Substitutions in a nanobody designed against serine O-acetyltransferase

The target was serine O-acetyltransferase from Bacillota, possibly a single domain of it: MVIGDYVNIGNNCKLYHGVTLGQNRGKFPKLGNNIIIYSGAKVIGDVNIGDNSVIGANSVVTNDMPSDSIIVGSPAKVVGKRTNIDEFY

The starting nanobody, numbered sequentially along the chain, was: QVQLVESGGGSVQAGGSLRLSCAASGSIFSDNDMGWYRQAPGKQRELVAAIAFNGRTKYADFVKGRFTISRDNAKNTVYLQMNSLKPEDTAVYYCKAHVLFVGDTYSSEDYWGQGTQVTVSS

Computed backbone of the complex, before any changes:
């Protein structure tokens, strides 16, 4: 796992092995709360990842990603919506 | 294939305790959000308690501190400790898992167990 010096990570996140949170041209990722990032995924540059989103294994994220989303691919795309326990009823 | 198997139900007198278990397979359990629901005859299924992958919990208002949800990721099992049971707690209790991936395939689906009967007598 490689995390750049100025990366901001919210609460209750889970990052699997081989994840990279890296800078590009002096700009760094910002991660919201309750995020899961699966093995080998890379989140690079000035990107904001919304709360409760999940980034699939080996995905490459170089753009902002919304909250409550399932994000996969290289290049990464939103492929679905994530529910969390606040929506359980 | 994702499977959830509940156990621990039964009959008990009011004021008693029961511990429900839900053993899960076929997914990465530690990443699943889990829930316990119940359904009494003639009523809609309702949330009892939920526990997120990171341990955060949510309880229905009627629980009022009497039940505790917990998880053991090493055993792929979620529990519901039910104390101070009342006759109105009589219902079939269901385990639910919200599963993100099955293997490498995106799923993002709810899976349900078969249910376990809880009966609380006066």
């Amino acid at each position: 796992m490689v995390i750049g010096d100025y990366v901001n990570i919210g609460n209750n996140c889970k990052l699997y092995h081989g994840v990279t949170l890296g800078q590009n041209r002096g700009k760094f990722p910002k991660l919201g709360n309750n995020i899961i990032i699966y093995s080998g995924a890379k989140v690079i540059g000035d990107v904001n990842i919304g709360d409760n989103s999940v980034i699939g294994a080996n995905s490459v994220v170089t753009n902002d990603m919304p909250s409550d989303s399932i994000i996969v691919g290289s290049p990464a795309k939103v492929v679905g919506k994530r529910t969390n326990i606040d929506e359980f009823y | 294939q994702v499977q959830l198997v509940e156990s621990g139900g039964g009959s008990v007198q009011a004021g008693g305790s029961l511990r429900l278990s839900c053993a899960a397979s076929g997914s990465i359990f530690s990443d699943n959000d889990m829930g316990w629901y119940r359904q009494a005859p003639g009523k809609q299924r309702e949330l009892v308690a939920a526990i997120a992958f990171n341990g955060r919990t949510k309880y229905a208002d009627f629980v009022k501190g009497r039940f505790t949800i917990s998880r053991d990721n090493a055993k792929n099992t979620v529990y519901l400790q039910m104390n101070s049971l009342k006759p109105e707690d009589t219902a079939v209790y269901y385990c639910k898992a919200h599963v993100l991936f099955v293997g490498d395939t995106y799923s993002s689906e709810d899976y349900w167990g078969q249910g376990t009967q809880v009966t609380v007598s006066s």

All structures and outcomes described here were predicted by computer, and none was measured.

The first variant changed the binder's D to L at position 33 in CDR1 and A to F at position 50 in CDR2. Both original residues rested against the target's I85 and F88. It ranked far worse than the start and could not be placed reliably on the target. Larger side chains may have overcrowded this shared patch.

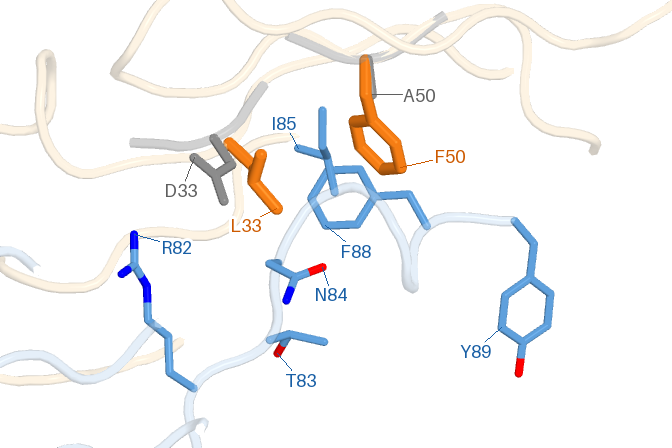
D to L at 33 and A to F at 50, overlaid on the earlier pose near target I85 and F88, with old side chains gray, new ones orange and target residues blue. Throughout, dashed lines are the polar contacts of just the one model drawn; the description keeps to bonds found in a majority of the models.

In CDR3, the next variant put H to W at position 98 and V to A at position 102. H98 had been hydrogen-bonded to target T83, while V102 had no lasting contact. The pair ranked better and became the running best. W98 lay against target F88, and the binder's D33 took over the bond to T83. Binder D31 gained a backbone hydrogen bond to target R82, and framework Y37 bonded to the backbone of target Y89. Aromatic contact with F88 plausibly helped, though neither substitution was tested alone.

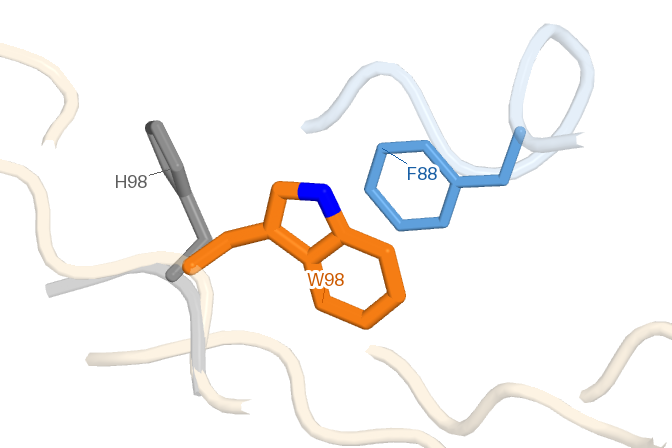
H to W at 98 beside target F88, with the old binder overlaid on the new pose.

A to S at position 50 came with Y to F at position 106 in CDR3. A50 touched target I85 and F88, and Y106 touched target I70 and V79. The result was a predicted loss. S50 kept only I85 and F106 only I70, while the binder's hydrogen bonds to T83 and Y89 disappeared. A polar serine may have suited its nonpolar surroundings poorly.

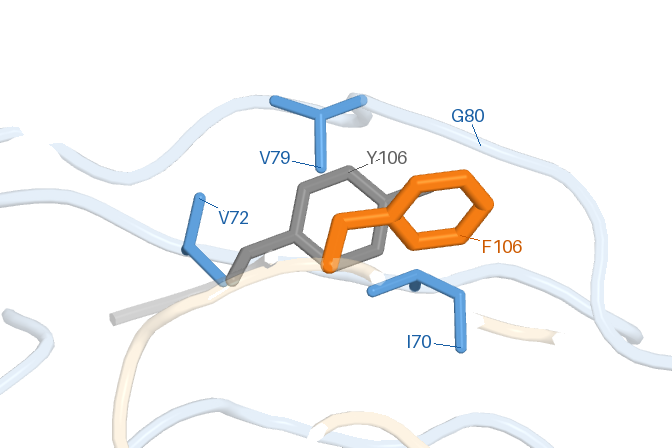
Y to F at 106 near target I70 and V79.

Next came D to L at position 31 in CDR1 and W to Y at position 98. D31 formed a salt bridge with target K14, hydrogen-bonded to Y16 and Y38, touched I36 and bonded through its backbone to R82. W98 met target F88. The substitutions were predicted to be strongly deleterious, and no dependable complex emerged. Leucine has neither the charge nor the side-chain oxygens for aspartate's polar network, a likely cause.

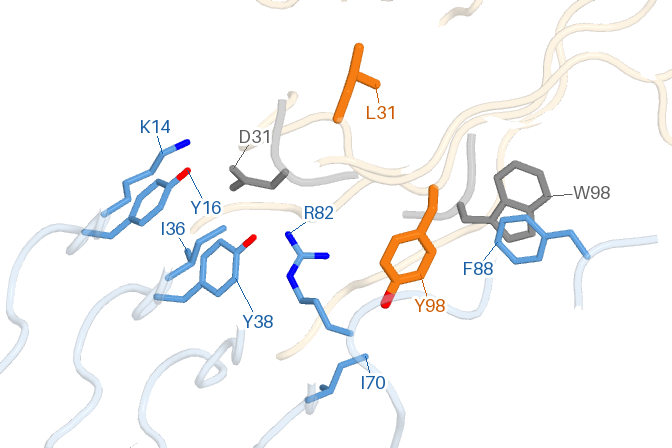
D to L at 31 and W to Y at 98, overlaid on the earlier pose near target K14, Y16, Y38 and F88.

Another variant combined D to S at position 31, D to Y at position 33, L to I at position 100 and Y to K at position 106. On the target, D31 engaged K14 and its neighbours, D33 held T83 and F88, L100 grazed V54, I70 and R82, and Y106 covered I70 and V79. It ranked far worse, with its placement uncertain. Removing both aspartates and putting a charge against nonpolar residues could each have contributed.

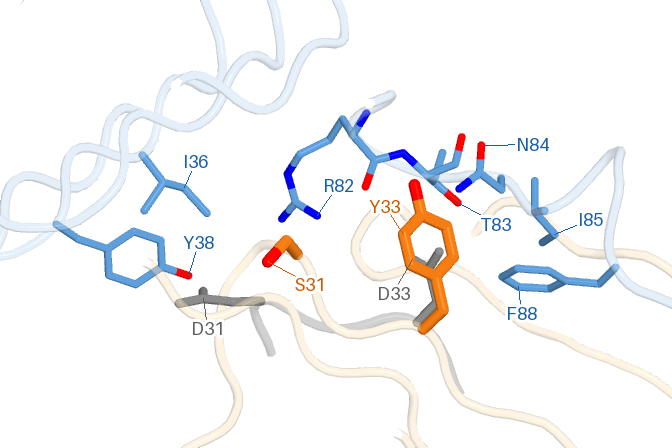
D to S at 31 and D to Y at 33, overlaid on the earlier pose near target Y38, R82, T83 and F88.

R to L at position 56 in CDR2 was paired with L to W at position 100. R56 made a salt bridge with target D86, and L100 only brushed target V54, I70 and R82. A large predicted loss followed. W100 made fuller contact with those residues, but the binder shifted, the bridge vanished, and D31 and D33 lost their hydrogen bonds to target R82 and T83. The missing charge, the bulky indole or both may have been responsible.

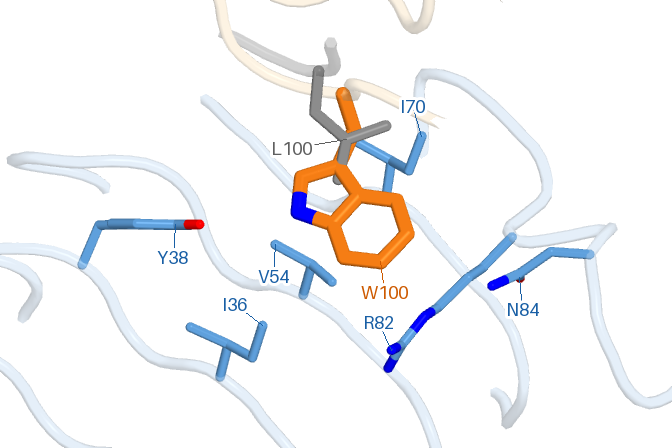
L to W at 100 near target V54, I70 and R82.

D to Y at position 33 returned, now with D to N at position 104 in CDR3. D33 contacted target T83 and F88, and D104 lay against target A57. This was expected to hurt. Y33 hydrogen-bonded to target N52 and the T83 backbone and met I85 and F88, while N104 only skimmed A57 and V72. Elsewhere, binder D31 and F53 lost their contacts with target R82, suggesting that the ring fitted at its neighbours' expense.

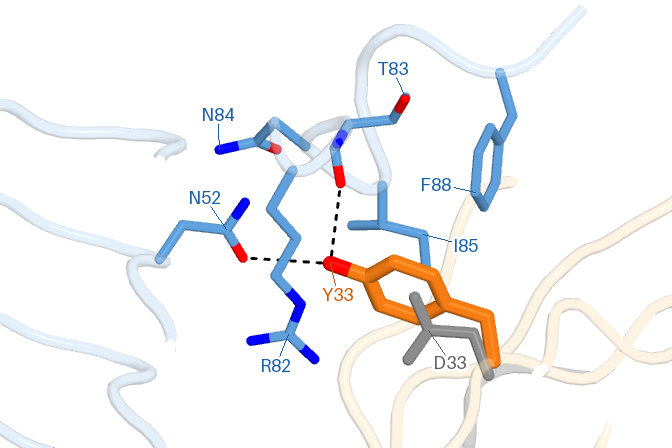
D to Y at 33 near target N52, T83, I85 and F88, with the old binder overlaid on the new pose.

The following variant carried D to T at position 31 and K to D at position 58 in CDR2. D31 paired with target K14, while K58 lay along target I85 and hydrogen-bonded to the backbone of D86 and F88. It ranked far worse and had no trustworthy binding geometry. Besides the loss of charge at 31, aspartate at 58 could not donate lysine's hydrogen bonds and may have repelled D86.

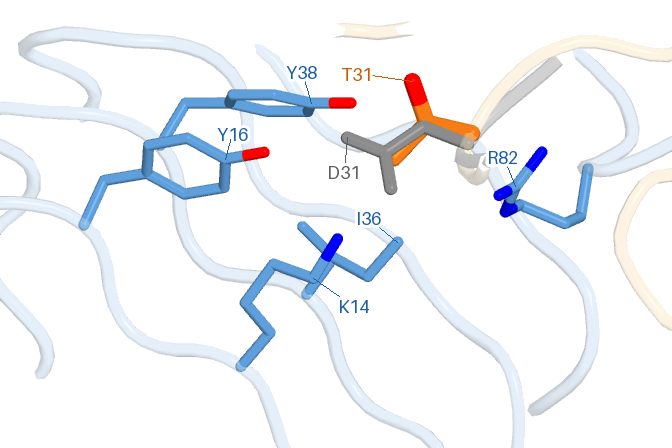
D to T at 31, overlaid on the earlier pose near target K14, Y16 and Y38.

Within CDR1, I to N at position 28 accompanied D to N at position 33. I28 just reached target Y16, and D33 contacted target T83 and F88. The pair was predicted to be strongly deleterious, leaving the complex unresolved. Asparagine is nearly aspartate's shape, so the charge at 33 may have mattered, or I28 may have supported the loop.

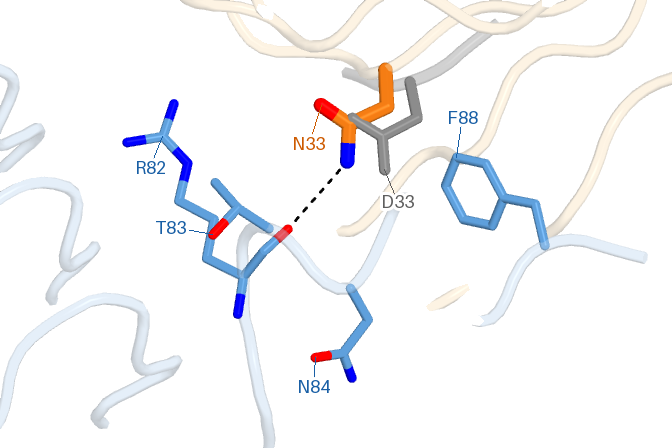
D to N at 33 near target T83 and F88.

A broader variant made D to G at position 31, A to S at position 52, F to W at position 53 and K to R at position 58. D31 bridged to target K14. In CDR2, A52 touched target I85, F53 met R82 and T83, and K58 gripped the backbone of D86 and F88. The predicted loss was large, with no convincing placement. Glycine removed the side chain at 31 entirely, but the cause could not be isolated.

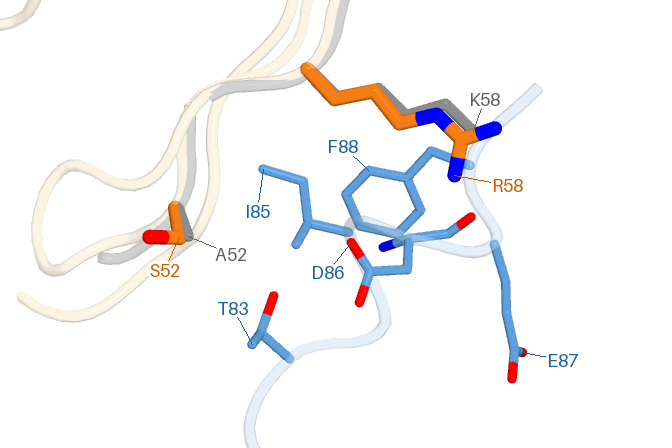
A to S at 52 and K to R at 58, overlaid on the earlier pose near target T83, I85, D86 and F88.

D to N at position 31 was then tried with K to L at position 58, replacing the partners of target K14 and of the D86 and F88 backbone. This was expected to hurt badly, and the binder found no settled position. Asparagine can hydrogen-bond but cannot form a salt bridge, and leucine's side chain can do neither, so lost polar interactions were a plausible cause.

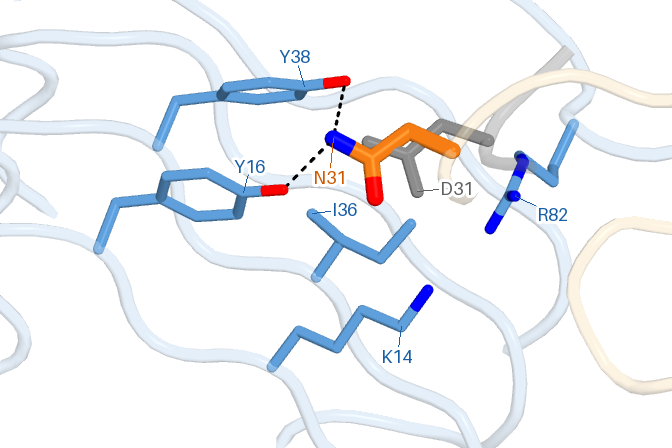
D to N at 31 near target K14, Y16 and Y38.

The next set was D to H at position 31, I to Y at position 51 in CDR2, K to S at position 58 and Y to A at position 106. On the target, D31 held K14, I51 grazed I85, K58 bound the D86 and F88 backbone, and Y106 covered I70 and V79. The variant ranked far worse, without a credible complex. It probably removed too many supports at once.

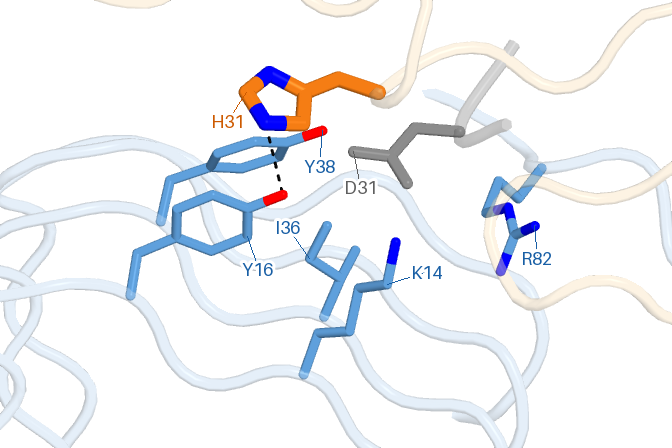
D to H at 31 near target K14, Y16 and Y38.

N to G at position 54 in CDR2 came with W to H at position 98, F to Y at position 101 and D to S at position 104. N54 had no stable partner, W98 met target F88, F101 sat against target Y38, G56 and V72, and D104 touched target A57. The combination was predicted to be deleterious. The binder moved, Y101 held no lasting contact, and G54 and S104 made only glancing ones. H98 reclaimed target T83 from binder D33, apparently undoing the arrangement that had accompanied tryptophan.

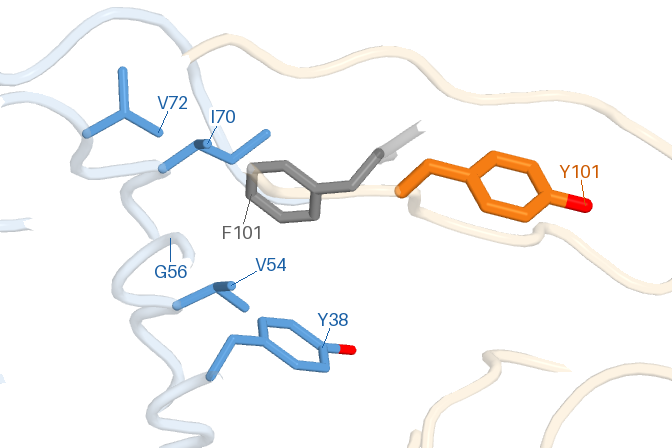
F to Y at 101 near target Y38, G56 and V72.

Another variant brought together A to D at position 52, F to M at position 53, R to K at position 56 and D to S at position 104. The old residues contacted, respectively, target I85, R82 with T83, D86, and A57. It was predicted to be neutral, and the running best stood. D52 still touched I85, M53 moved to target I36, and S104 lost contact. K56 kept the D86 salt bridge and added I85, suggesting that either positive side chain could serve there.

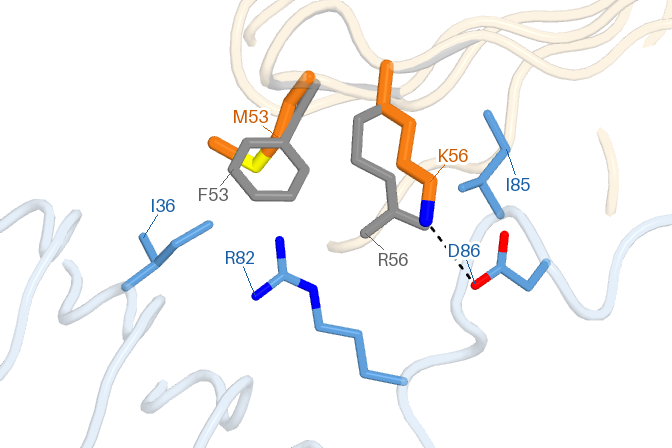
F to M at 53 and R to K at 56 near target I36, R82, I85 and D86, with the old binder overlaid on the new pose.

D to A at position 31 was combined with Y to V at position 106. D31 had its network around target K14, and Y106 lay on target I70 and V79. The variant ranked far worse. V106 kept I70 and reached V72, but A31 merely brushed target I36 and R82, with no salt bridge or hydrogen bonds. Every replacement of D31 had accompanied a large predicted loss, which implicated the aspartate even though it was never changed alone.

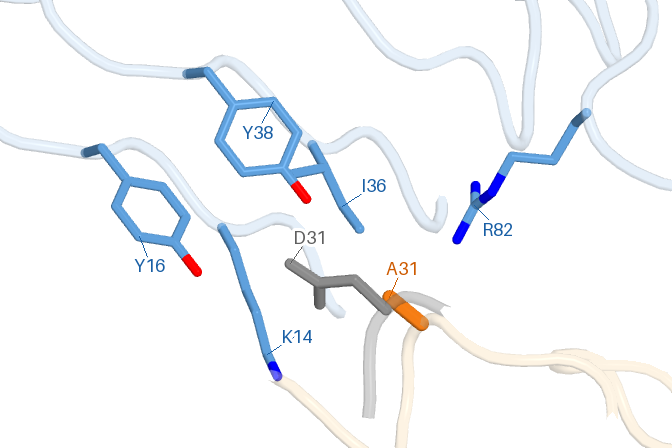
D to A at 31 near target K14, I36 and R82.

In CDR3, L to F at position 100 came with E to Y at position 109. L100 only grazed target V54, I70 and R82, and E109 had no regular contact. This was a predicted gain and became the running best. F100 settled against those same residues, while Y109 found no steady partner. Binder A102 now touched target Y38 and formed a backbone hydrogen bond with A57, although binder F101 lost its contacts and D31 its bond to target Y16. Phenylalanine probably filled the patch better than leucine, though an indirect effect of Y109 remained possible.

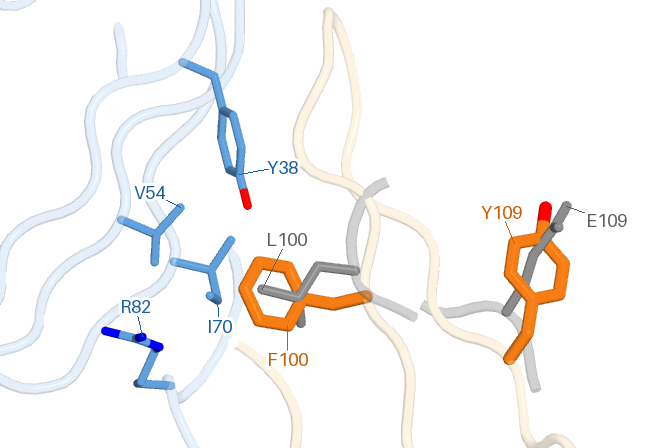
L to F at 100 and E to Y at 109, with target V54, I70 and R82.

F to Y at position 101 was revisited with T to S at position 105 in CDR3. F101 now lacked a stable partner, and T105 just reached target V72. The ranking was essentially unchanged, so neither was kept. Contacts also stayed the same, as expected of conservative changes at loosely engaged positions.

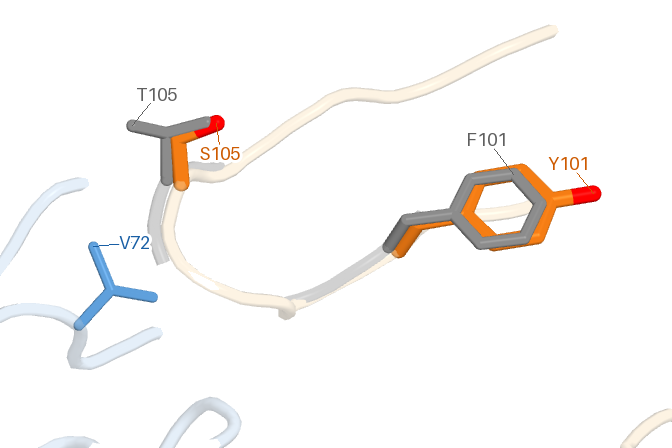
F to Y at 101 and T to S at 105 near target V72.

A further variant made A to S at position 52, F to Y at position 101, D to P at position 104 and S to T at position 108. A52 touched target I85, D104 skimmed target A57, N58, V72 and G73, and F101 and S108 had no steady contacts. The set was predicted to be beneficial and became the running best. S52 added target T83, P104 remained lightly engaged, and Y101 and T108 stayed unpartnered. Binder G103 gained a backbone hydrogen bond with target A57. Proline may have stiffened the loop in a suitable shape, but no substitution could be credited individually.

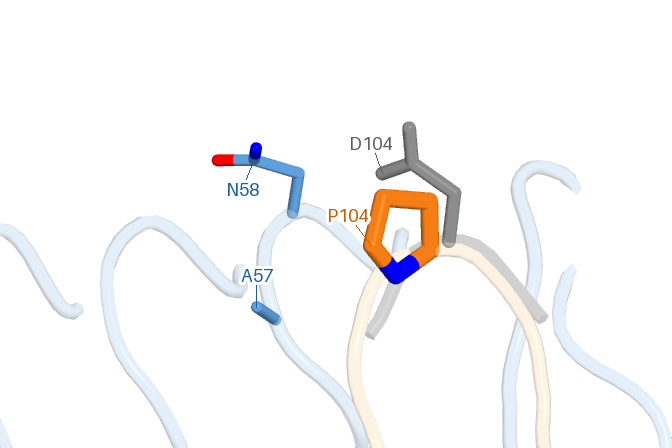
D to P at 104 near target A57 and N58.

That variant was the best overall and ranked far better than the start, with a confidently predicted interface. It carried the new residues S52, W98, F100, Y101, A102, P104, T108 and Y109: QVQLVESGGGSVQAGGSLRLSCAASGSIFSDNDMGWYRQAPGKQRELVAAISFNGRTKYADFVKGRFTISRDNAKNTVYLQMNSLKPEDTAVYYCKAWVFYAGPTYSTYDYWGQGTQVTVSS

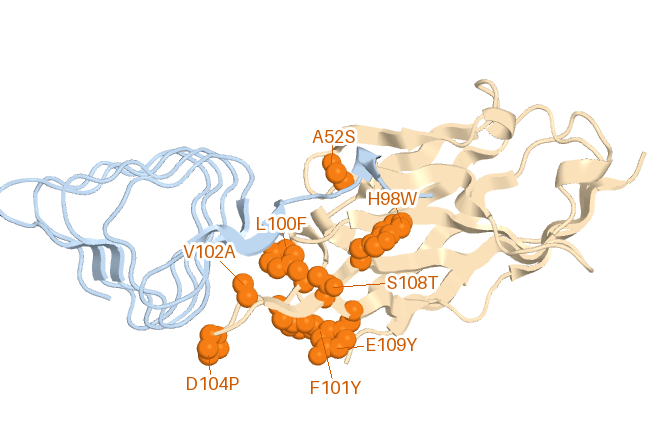
The final complex, with the target pale blue, the binder pale orange and side chains that differ from the start as orange spheres.

For this target, the predictions favored a binder with aspartate at 31 opposite target K14, aspartate at 33 bonded to T83, a positive side chain at 56 facing D86, and lysine at 58 reaching the backbone of D86 and F88. Around target I85, F88 and Y89, they favored small residues at binder positions 50 and 52, tryptophan at 98, and the framework's Y37 and L47. Binder F53 lay against target R82 and T83, though methionine appeared in a neutral variant.

In CDR3, they favored phenylalanine at 100 over target V54, I70 and R82, tyrosine at 106 over I70 and V79, and a loop shape letting the backbone at 102 and 103 bond to target A57. The predictions argued against removing the charges at binder positions 31, 33, 56 and 58, adding bulk at 33 or 50, and replacing Y106. Because substitutions always came in groups, each preference remained an inference, best supported for D31.